Designing a minibinder against a DUF1905 domain-containing protein

The site on this DUF1905 domain-containing protein poses a problem of mixed chemistry. Its strands and loops present aromatic rings and a methionine alongside basic and acidic side chains, so a binder has to cover nonpolar surface while leaving each nearby charge with a partner or with access to water.

The target sequence is: MSPAGACGLPTVTPQDIDASFTAPIEKDGAFATFVTVPGSAELFGTRRAVKVTGTVDGHDFAATCMPSGEGPHWLPLRKAVCSAIGKDRAGQEVTVHLRRRLS

The starting design, a 90-residue helical minibinder, is: GNEGEVELSASLLKDMNDYQKEILANVEKLGFSAKGEALMKAKVIRMFAEYEEDFRKSDLSEKEMKAMLKYDAKELMKIVLRAKAAEDAQ

Backbone model:
Amino acid sequence: MSPAGACGLPTVTPQDIDASFTAPIEKDGAFATFVTVPGSAELFGTRRAVKVTGTVDGHDFAATCMPSGEGPHWLPLRKAVCSAIGKDRAGQEVTVHLRRRLS
Amino acid sequence: GNEGEVELSASLLKDMNDYQKEILANVEKLGFSAKGEALMKAKVIRMFAEYEEDFRKSDLSEKEMKAMLKYDAKELMKIVLRAKAAEDAQ
Repeated sequence: MSPAGACGLPTVTPQDIDASFTAPIEKDGAFATFVTVPGSAELFGTRRAVKVTGTVDGHDFAATCMPSGEGPHWLPLRKAVCSAIGKDRAGQEVTVHLRRRLS
Repeated sequence: GNEGEVELSASLLKDMNDYQKEILANVEKLGFSAKGEALMKAKVIRMFAEYEEDFRKSDLSEKEMKAMLKYDAKELMKIVLRAKAAEDAQ
């Protein structure tokens, strides 16, 4: 036991996160509609897939953030979310609030 | 399976297998030391196991998984080439 440092604590249980950012909608022809999560490797502490909940422009969502090689995670925006917020074009900005990490 | 996991299509699994075999064959041809080759093969095998696990827990469509797999395989091959260059510089 090392009371001077909490380095390496497990994160297997759901945890509250409180991260907000704005980002443009991105489109890849085969990888539909997503946003890049800035600084996500540091935020999540992993480059593996991470399940999250939160809001996009105030609308609730749950999704899996996917690693993008050695870059930040990509958060897919599904058609239902895009329809609810009235945005689906590349370059339109959304405000994302990541409330909770589930895995 | 588990809550929140999806079945992967036979077509996607075949693509994963094909990319893995191609990259392993390239590792064998690049001229690593015996130890370097063994370590790099183990890394490639582990990375493909991780890709599969992450896809199963994702909410991606098959088309999206295939596109991301192609991207991930290209990035892994870059890692292999960097490792070879680093070994050569020793």

All structures and binding effects described here are computed predictions, and none has been measured. Each trial makes one or two substitutions in the incumbent, the best design so far, and a variant replaces the incumbent only if it ranks higher. At the start, the binder meets the target through helix 2, helix 3 and the loop between them.

Trial 1 combines I23V in helix 1 with K57L in helix 2, and the variant ranks far lower than the starting design. Binder I23 has no consistent contact with the target, and K57 only grazes target K51 and T64, yet the variant cannot be placed reliably. Such sparse contacts do not explain the drop or show which substitution causes it.

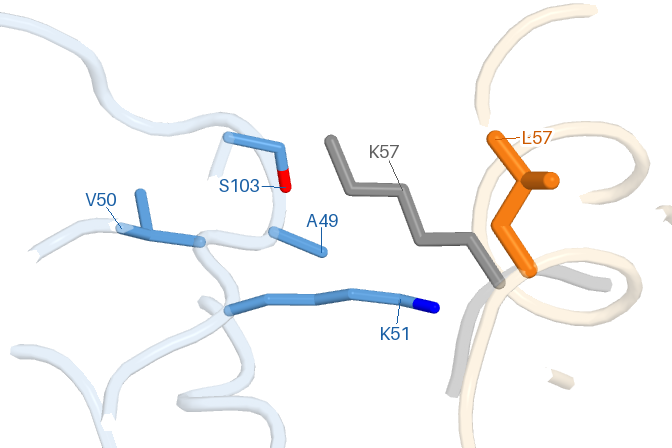
K57L overlaid on the earlier design's pose, with the old side chain in gray, the new one in orange and target A49, V50, K51 and S103 in blue. Throughout, dashed lines are the polar contacts of just the one model drawn; a bond that most other predictions lack is treated as absent in the text.

Trial 2, E53Y in helix 2 with S58V in the loop, also ranks far lower. In the incumbent, binder E53 forms a salt bridge with target R48, and S58 rests against target T64 and M66. The variant has no convincing binding arrangement. Losing the charge could be responsible, as could fitting a branched side chain into the loop.

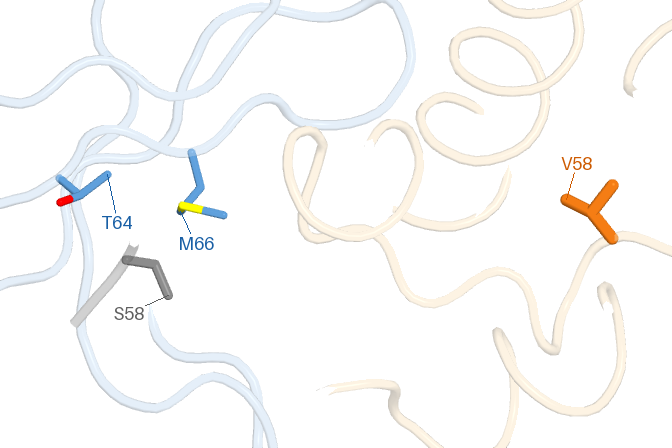
S58V overlaid on the earlier design's pose, beside target T64 and M66.

Trial 3 makes E50D in helix 2 and ranks higher. The original glutamate lies against target R48 without forming a salt bridge, whereas aspartate keeps the contact and adds the bridge. The charge is the same, so the likely benefit is geometric: a side chain shorter by one methylene brings its carboxylate to the arginine in this pose. E50D is carried forward.

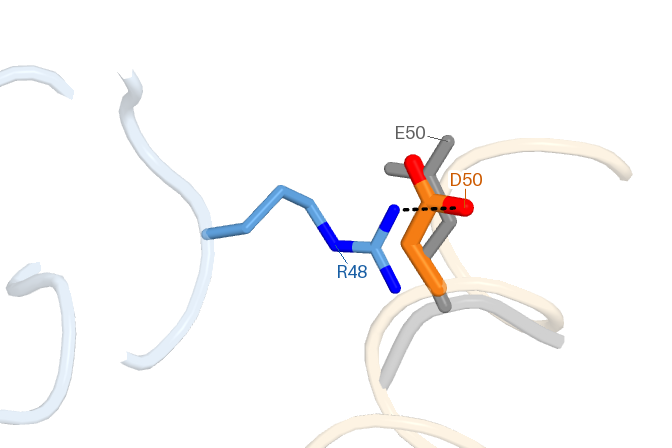
E50D beside target R48.

In trial 4, E64A in helix 3 ranks far lower than the new incumbent. Binder E64 leans on target F31 and pairs its charge with target R78. Alanine has neither the reach nor the carboxylate, and no dependable pose emerges, which suggests that the glutamate helps locate this end of the helix.

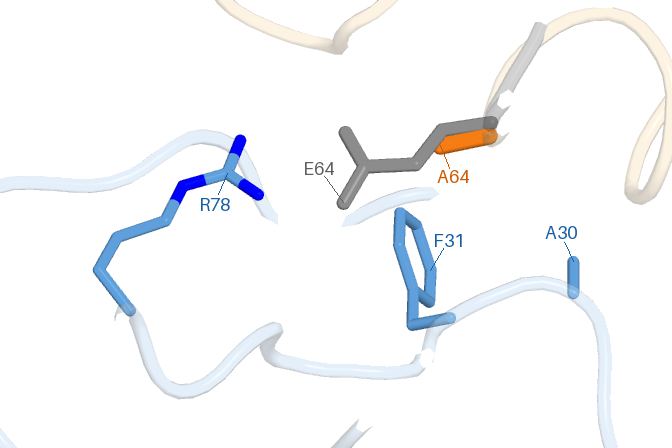
E64A overlaid on the earlier design's pose, with target A30, F31 and R78.

Trial 5 introduces Y71M in helix 3, and the result ranks far lower. Binder Y71 sits against target S68 and W74, while methionine finds no lasting partner. The binder shifts, losing the backbone hydrogen bond from K57 to target K51, along with S58's packing and D59's hydrogen bond at target T64. In this setting the rigid aromatic ring appears to steady the interface well beyond its own position.

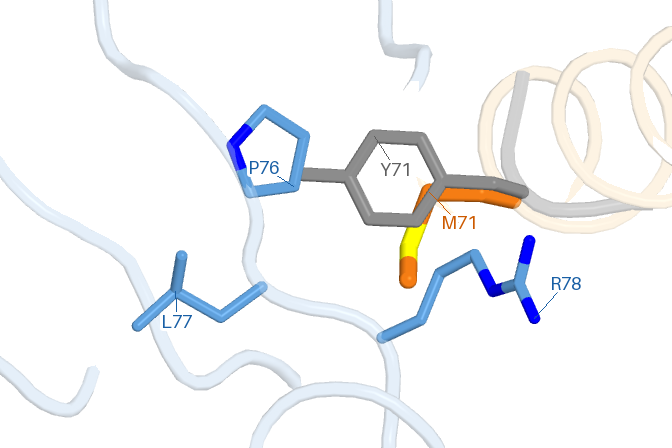
Y71M with target P76, L77 and R78, the old binder superimposed on the new pose.

With A67D in helix 3, trial 6 ranks higher. Both alanine and aspartate touch target A30, so the contacts leave the gain unexplained. Extra negative charge may suit a site bearing arginines, but the aspartate makes no salt bridge. The incumbent now carries E50D and A67D.

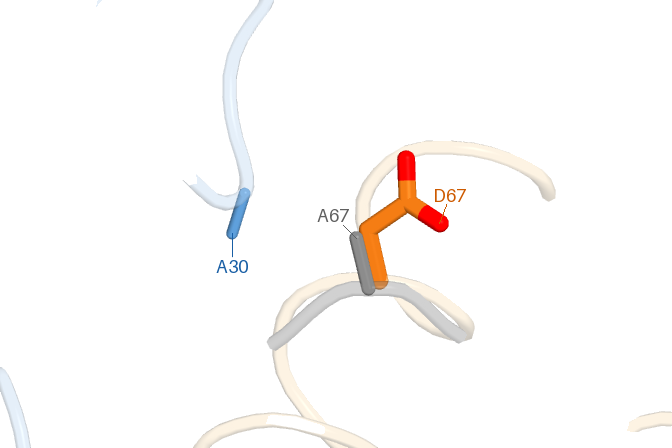
A67D beside target A30.

Trial 7 places L60V in the loop and ranks far lower. Valine still reaches target F31 and M66, as leucine does, but its neighbours rearrange. Binder S58 moves from target T64 to M66, and D59 loses its backbone-mediated hydrogen bonds with target T64. The shorter, beta-branched side chain probably keeps its nonpolar contacts at the expense of the loop's alignment with the target strand.

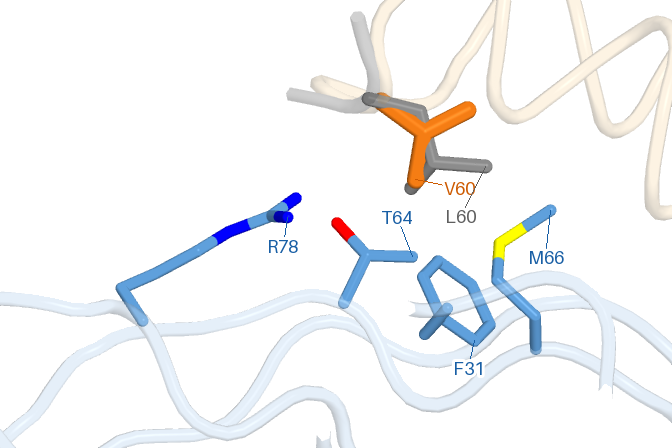
L60V among target F31, T64, M66 and R78.

Trial 8, D50E, restores the original helix 2 residue and ranks far lower. Like aspartate, glutamate here both touches target R48 and forms a salt bridge with it, but the binder adopts a different pose. Read with trial 3, this suggests that the bridge alone is insufficient, and that aspartate allows it in a geometry compatible with the rest of the interface.

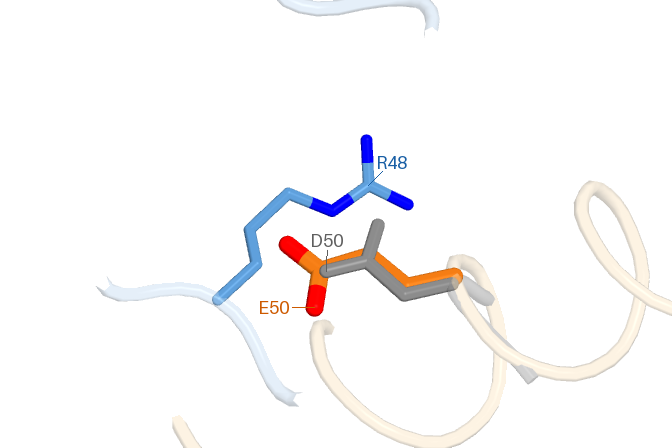
D50E with target R48, the old binder superimposed on the new pose.

Trial 9 pairs D54F in helix 2 with D72N in helix 3, and the pair ranks far lower. Binder D54 nestles against target R48 and A49, forming a salt bridge with the arginine and a hydrogen bond to the alanine's backbone. Binder D72 only brushes target P67 and G69. The variant has no reliable placement. Phenylalanine cannot supply those polar interactions, making D54F the likelier cause, although the substitutions are not separated.

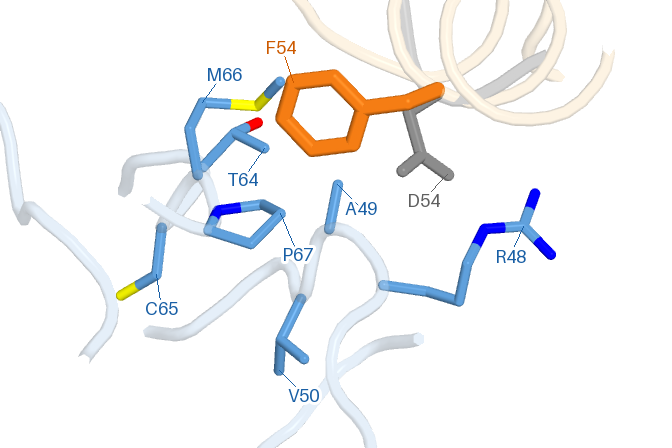
D54F overlaid on the earlier design's pose, with target residues including R48, A49, T64 and M66.

In trial 10, the adjacent loop substitutions D59K and L60K together rank far lower. Binder D59 hydrogen bonds with the backbone and side chain of target T64, and holds target R78 through a backbone hydrogen bond and a salt bridge. Binder L60 covers target F31 and M66. With the lysines, the binder's position becomes uncertain. Repulsion from the arginine and a charge against nonpolar surface are both plausible costs.

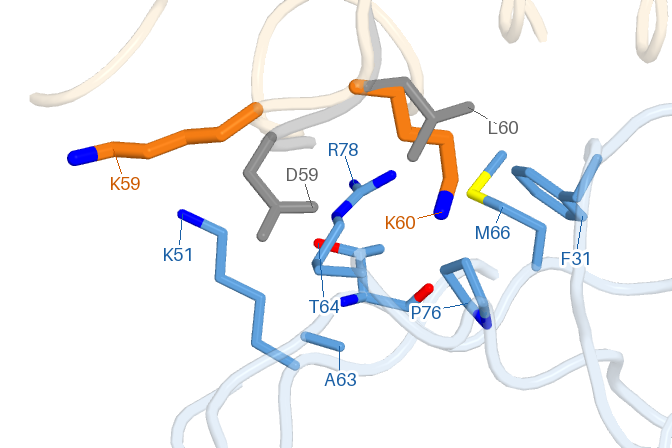
D59K and L60K overlaid on the earlier design's pose, with target residues including F31, T64, M66 and R78.

Trial 11 makes E53Q in helix 2 and ranks far lower. Glutamine is close to glutamate in size but is neutral. The salt bridge to target R48 disappears, no persistent contact replaces it, and the binder settles differently. This single substitution points to the charge at binder position 53 more directly than the pair in trial 2 can.

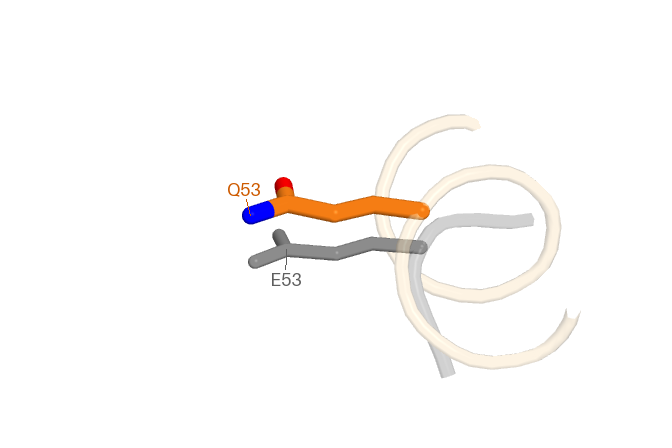
E53Q with the old binder superimposed on the new pose and no target residue near enough to draw.

Trial 12 combines D54V in helix 2 with D59N in the loop, giving a variant that ranks far lower. The substitutions remove the carboxylates that pair with target R48 and R78, and the binder takes up another pose. There V54 lies against target K51, L102 and S103, while N59 just skims target R100. The aspartates probably help set the binder's orientation, though their individual shares remain unknown.

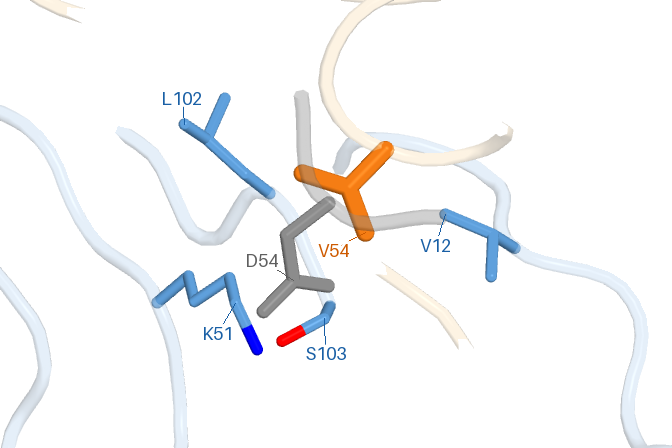
D54V with target V12, K51, L102 and S103, the old binder superimposed on the new pose.

Trial 13 repeats Y71M, now with A67D present, and it again ranks far lower. The tyrosine's contacts with target S68 and W74 are given up, and this time no trustworthy pose is found. Methionine by itself is thus a poor replacement for the ring in both backgrounds.

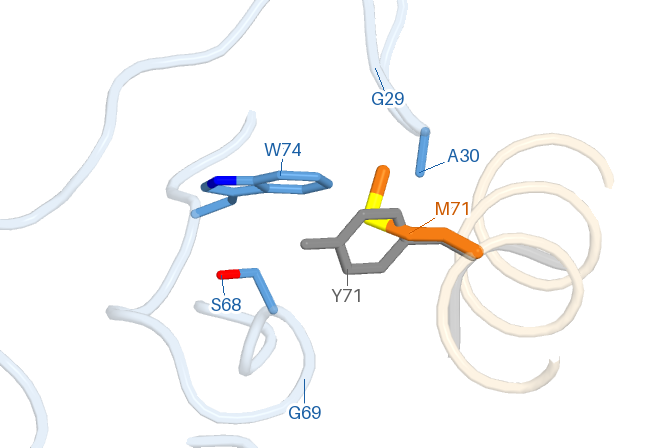
Y71M overlaid on the earlier design's pose, with target G29, A30, S68, G69 and W74.

M68W in helix 3, the substitution of trial 14, ranks far lower. Binder M68 fits among target A30, F31, M66 and W74. Tryptophan ends up, in a different pose, against target K51, A62, A63, T64 and L102. The original nonpolar patch seems to accommodate a slim, flexible chain more readily than a broad, rigid indole.

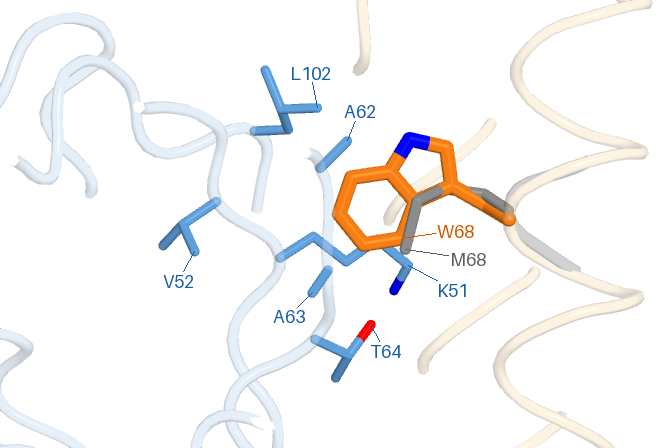
M68W with target K51, V52, A62, A63, T64 and L102, the old binder superimposed on the new pose.

Trial 15 introduces K57T near the end of helix 2 and ranks lower. Both residues hydrogen bond to target K51 through their own backbone, so the contacts do not account for the difference. Threonine's weaker preference for helices is one possible reason.

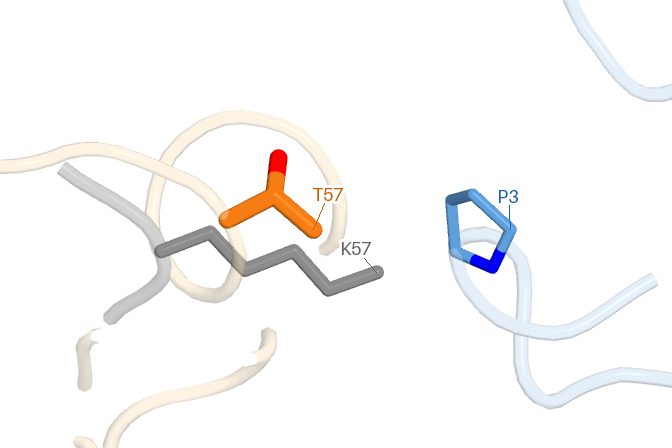
K57T with target P3.

Trial 16 combines Y71M and D72W in helix 3, and the variant ranks higher. Binder M71 keeps the tyrosine's contact with target W74 and reaches target D28 and F34. Binder W72 replaces an aspartate that hardly meets the target and lies against target S68, formerly a partner of Y71. Elsewhere, binder Y51 gains packing against target M66 and P67 and a hydrogen bond to the P67 backbone. In exchange, binder L60 and E64 leave target F31, and D67 leaves target A30.

Since Y71M alone ranks far lower on this same incumbent in trial 13, adding D72W is what reverses the outcome. A reasonable reading is that tryptophan takes over the aromatic contact with target S68 and frees methionine to fit beside the strand residues. D72W is not tested alone, so whether it needs the methionine is unknown. Both substitutions are carried forward.

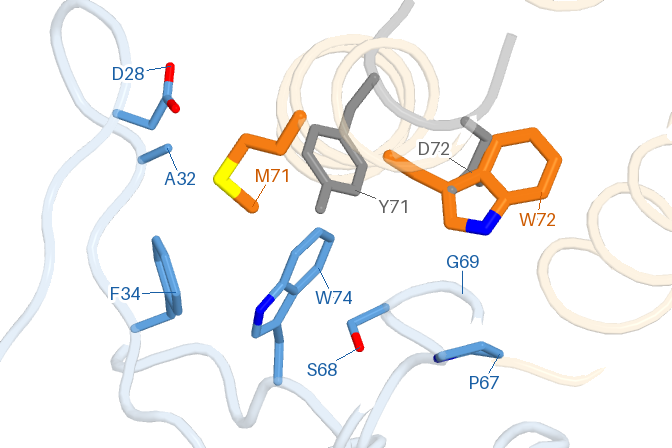
Y71M and D72W among target D28, A32, F34, P67, S68, G69 and W74.

Trial 17 makes S58N in the loop and ranks lower. Asparagine retains serine's contact with target T64, adds a hydrogen bond to it and reaches target K51. Next door, however, binder D59 loses its packing against target A63 and its backbone-mediated hydrogen bonds with T64. The larger side chain apparently gains its own contacts by displacing more valuable ones.

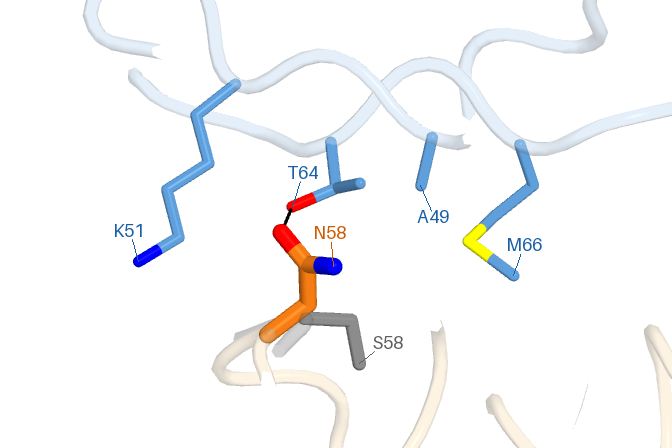
S58N among target A49, K51, T64 and M66.

The best design overall is the variant from trial 16, which carries E50D, A67D, Y71M and D72W. It ranks far higher than the starting design, and its interface is predicted with confidence.

Its sequence is: GNEGEVELSASLLKDMNDYQKEILANVEKLGFSAKGEALMKAKVIRMFADYEEDFRKSDLSEKEMKDMLKMWAKELMKIVLRAKAAEDAQ

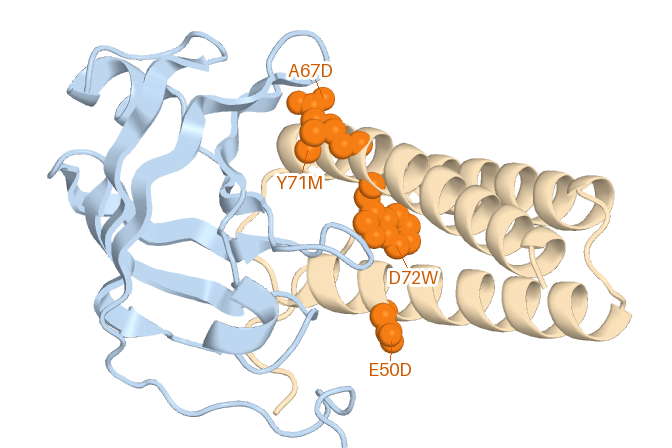
The whole final complex, with the target in pale blue, the binder in pale orange and the side chains that differ from the start as orange spheres.

Against this target, the predictions favor acidic side chains facing the arginines. Binder D50, E53 and D54 gather around target R48, while binder D59 and E64 engage target R78. Length matters as well as charge, with aspartate preferred over glutamate at position 50. Single substitutions support keeping E53 and E64, whereas the case for D54 and D59 rests on their contacts and on paired substitutions. Aspartate is also favored over alanine at binder position 67, where it finally rests against target A32, and lysine over threonine at 57, both for reasons the contacts leave open.

In the binder's loop, the predictions favor a small serine at 58 and leucine at 60, which appear to let D59 keep its hydrogen bonds with target T64. Along helix 3 they favor flexible methionine at 68, against target M66 and W74, and an aromatic ring against target S68. Binder Y71 can supply that ring, but W72 together with M71 ranks higher. The changes to avoid are neutralizing or reversing the acids that face the arginines, putting a bulky ring at 68, removing the ring at 71 without supplying one at 72, and altering the loop in ways that disturb D59's hold on the target strand.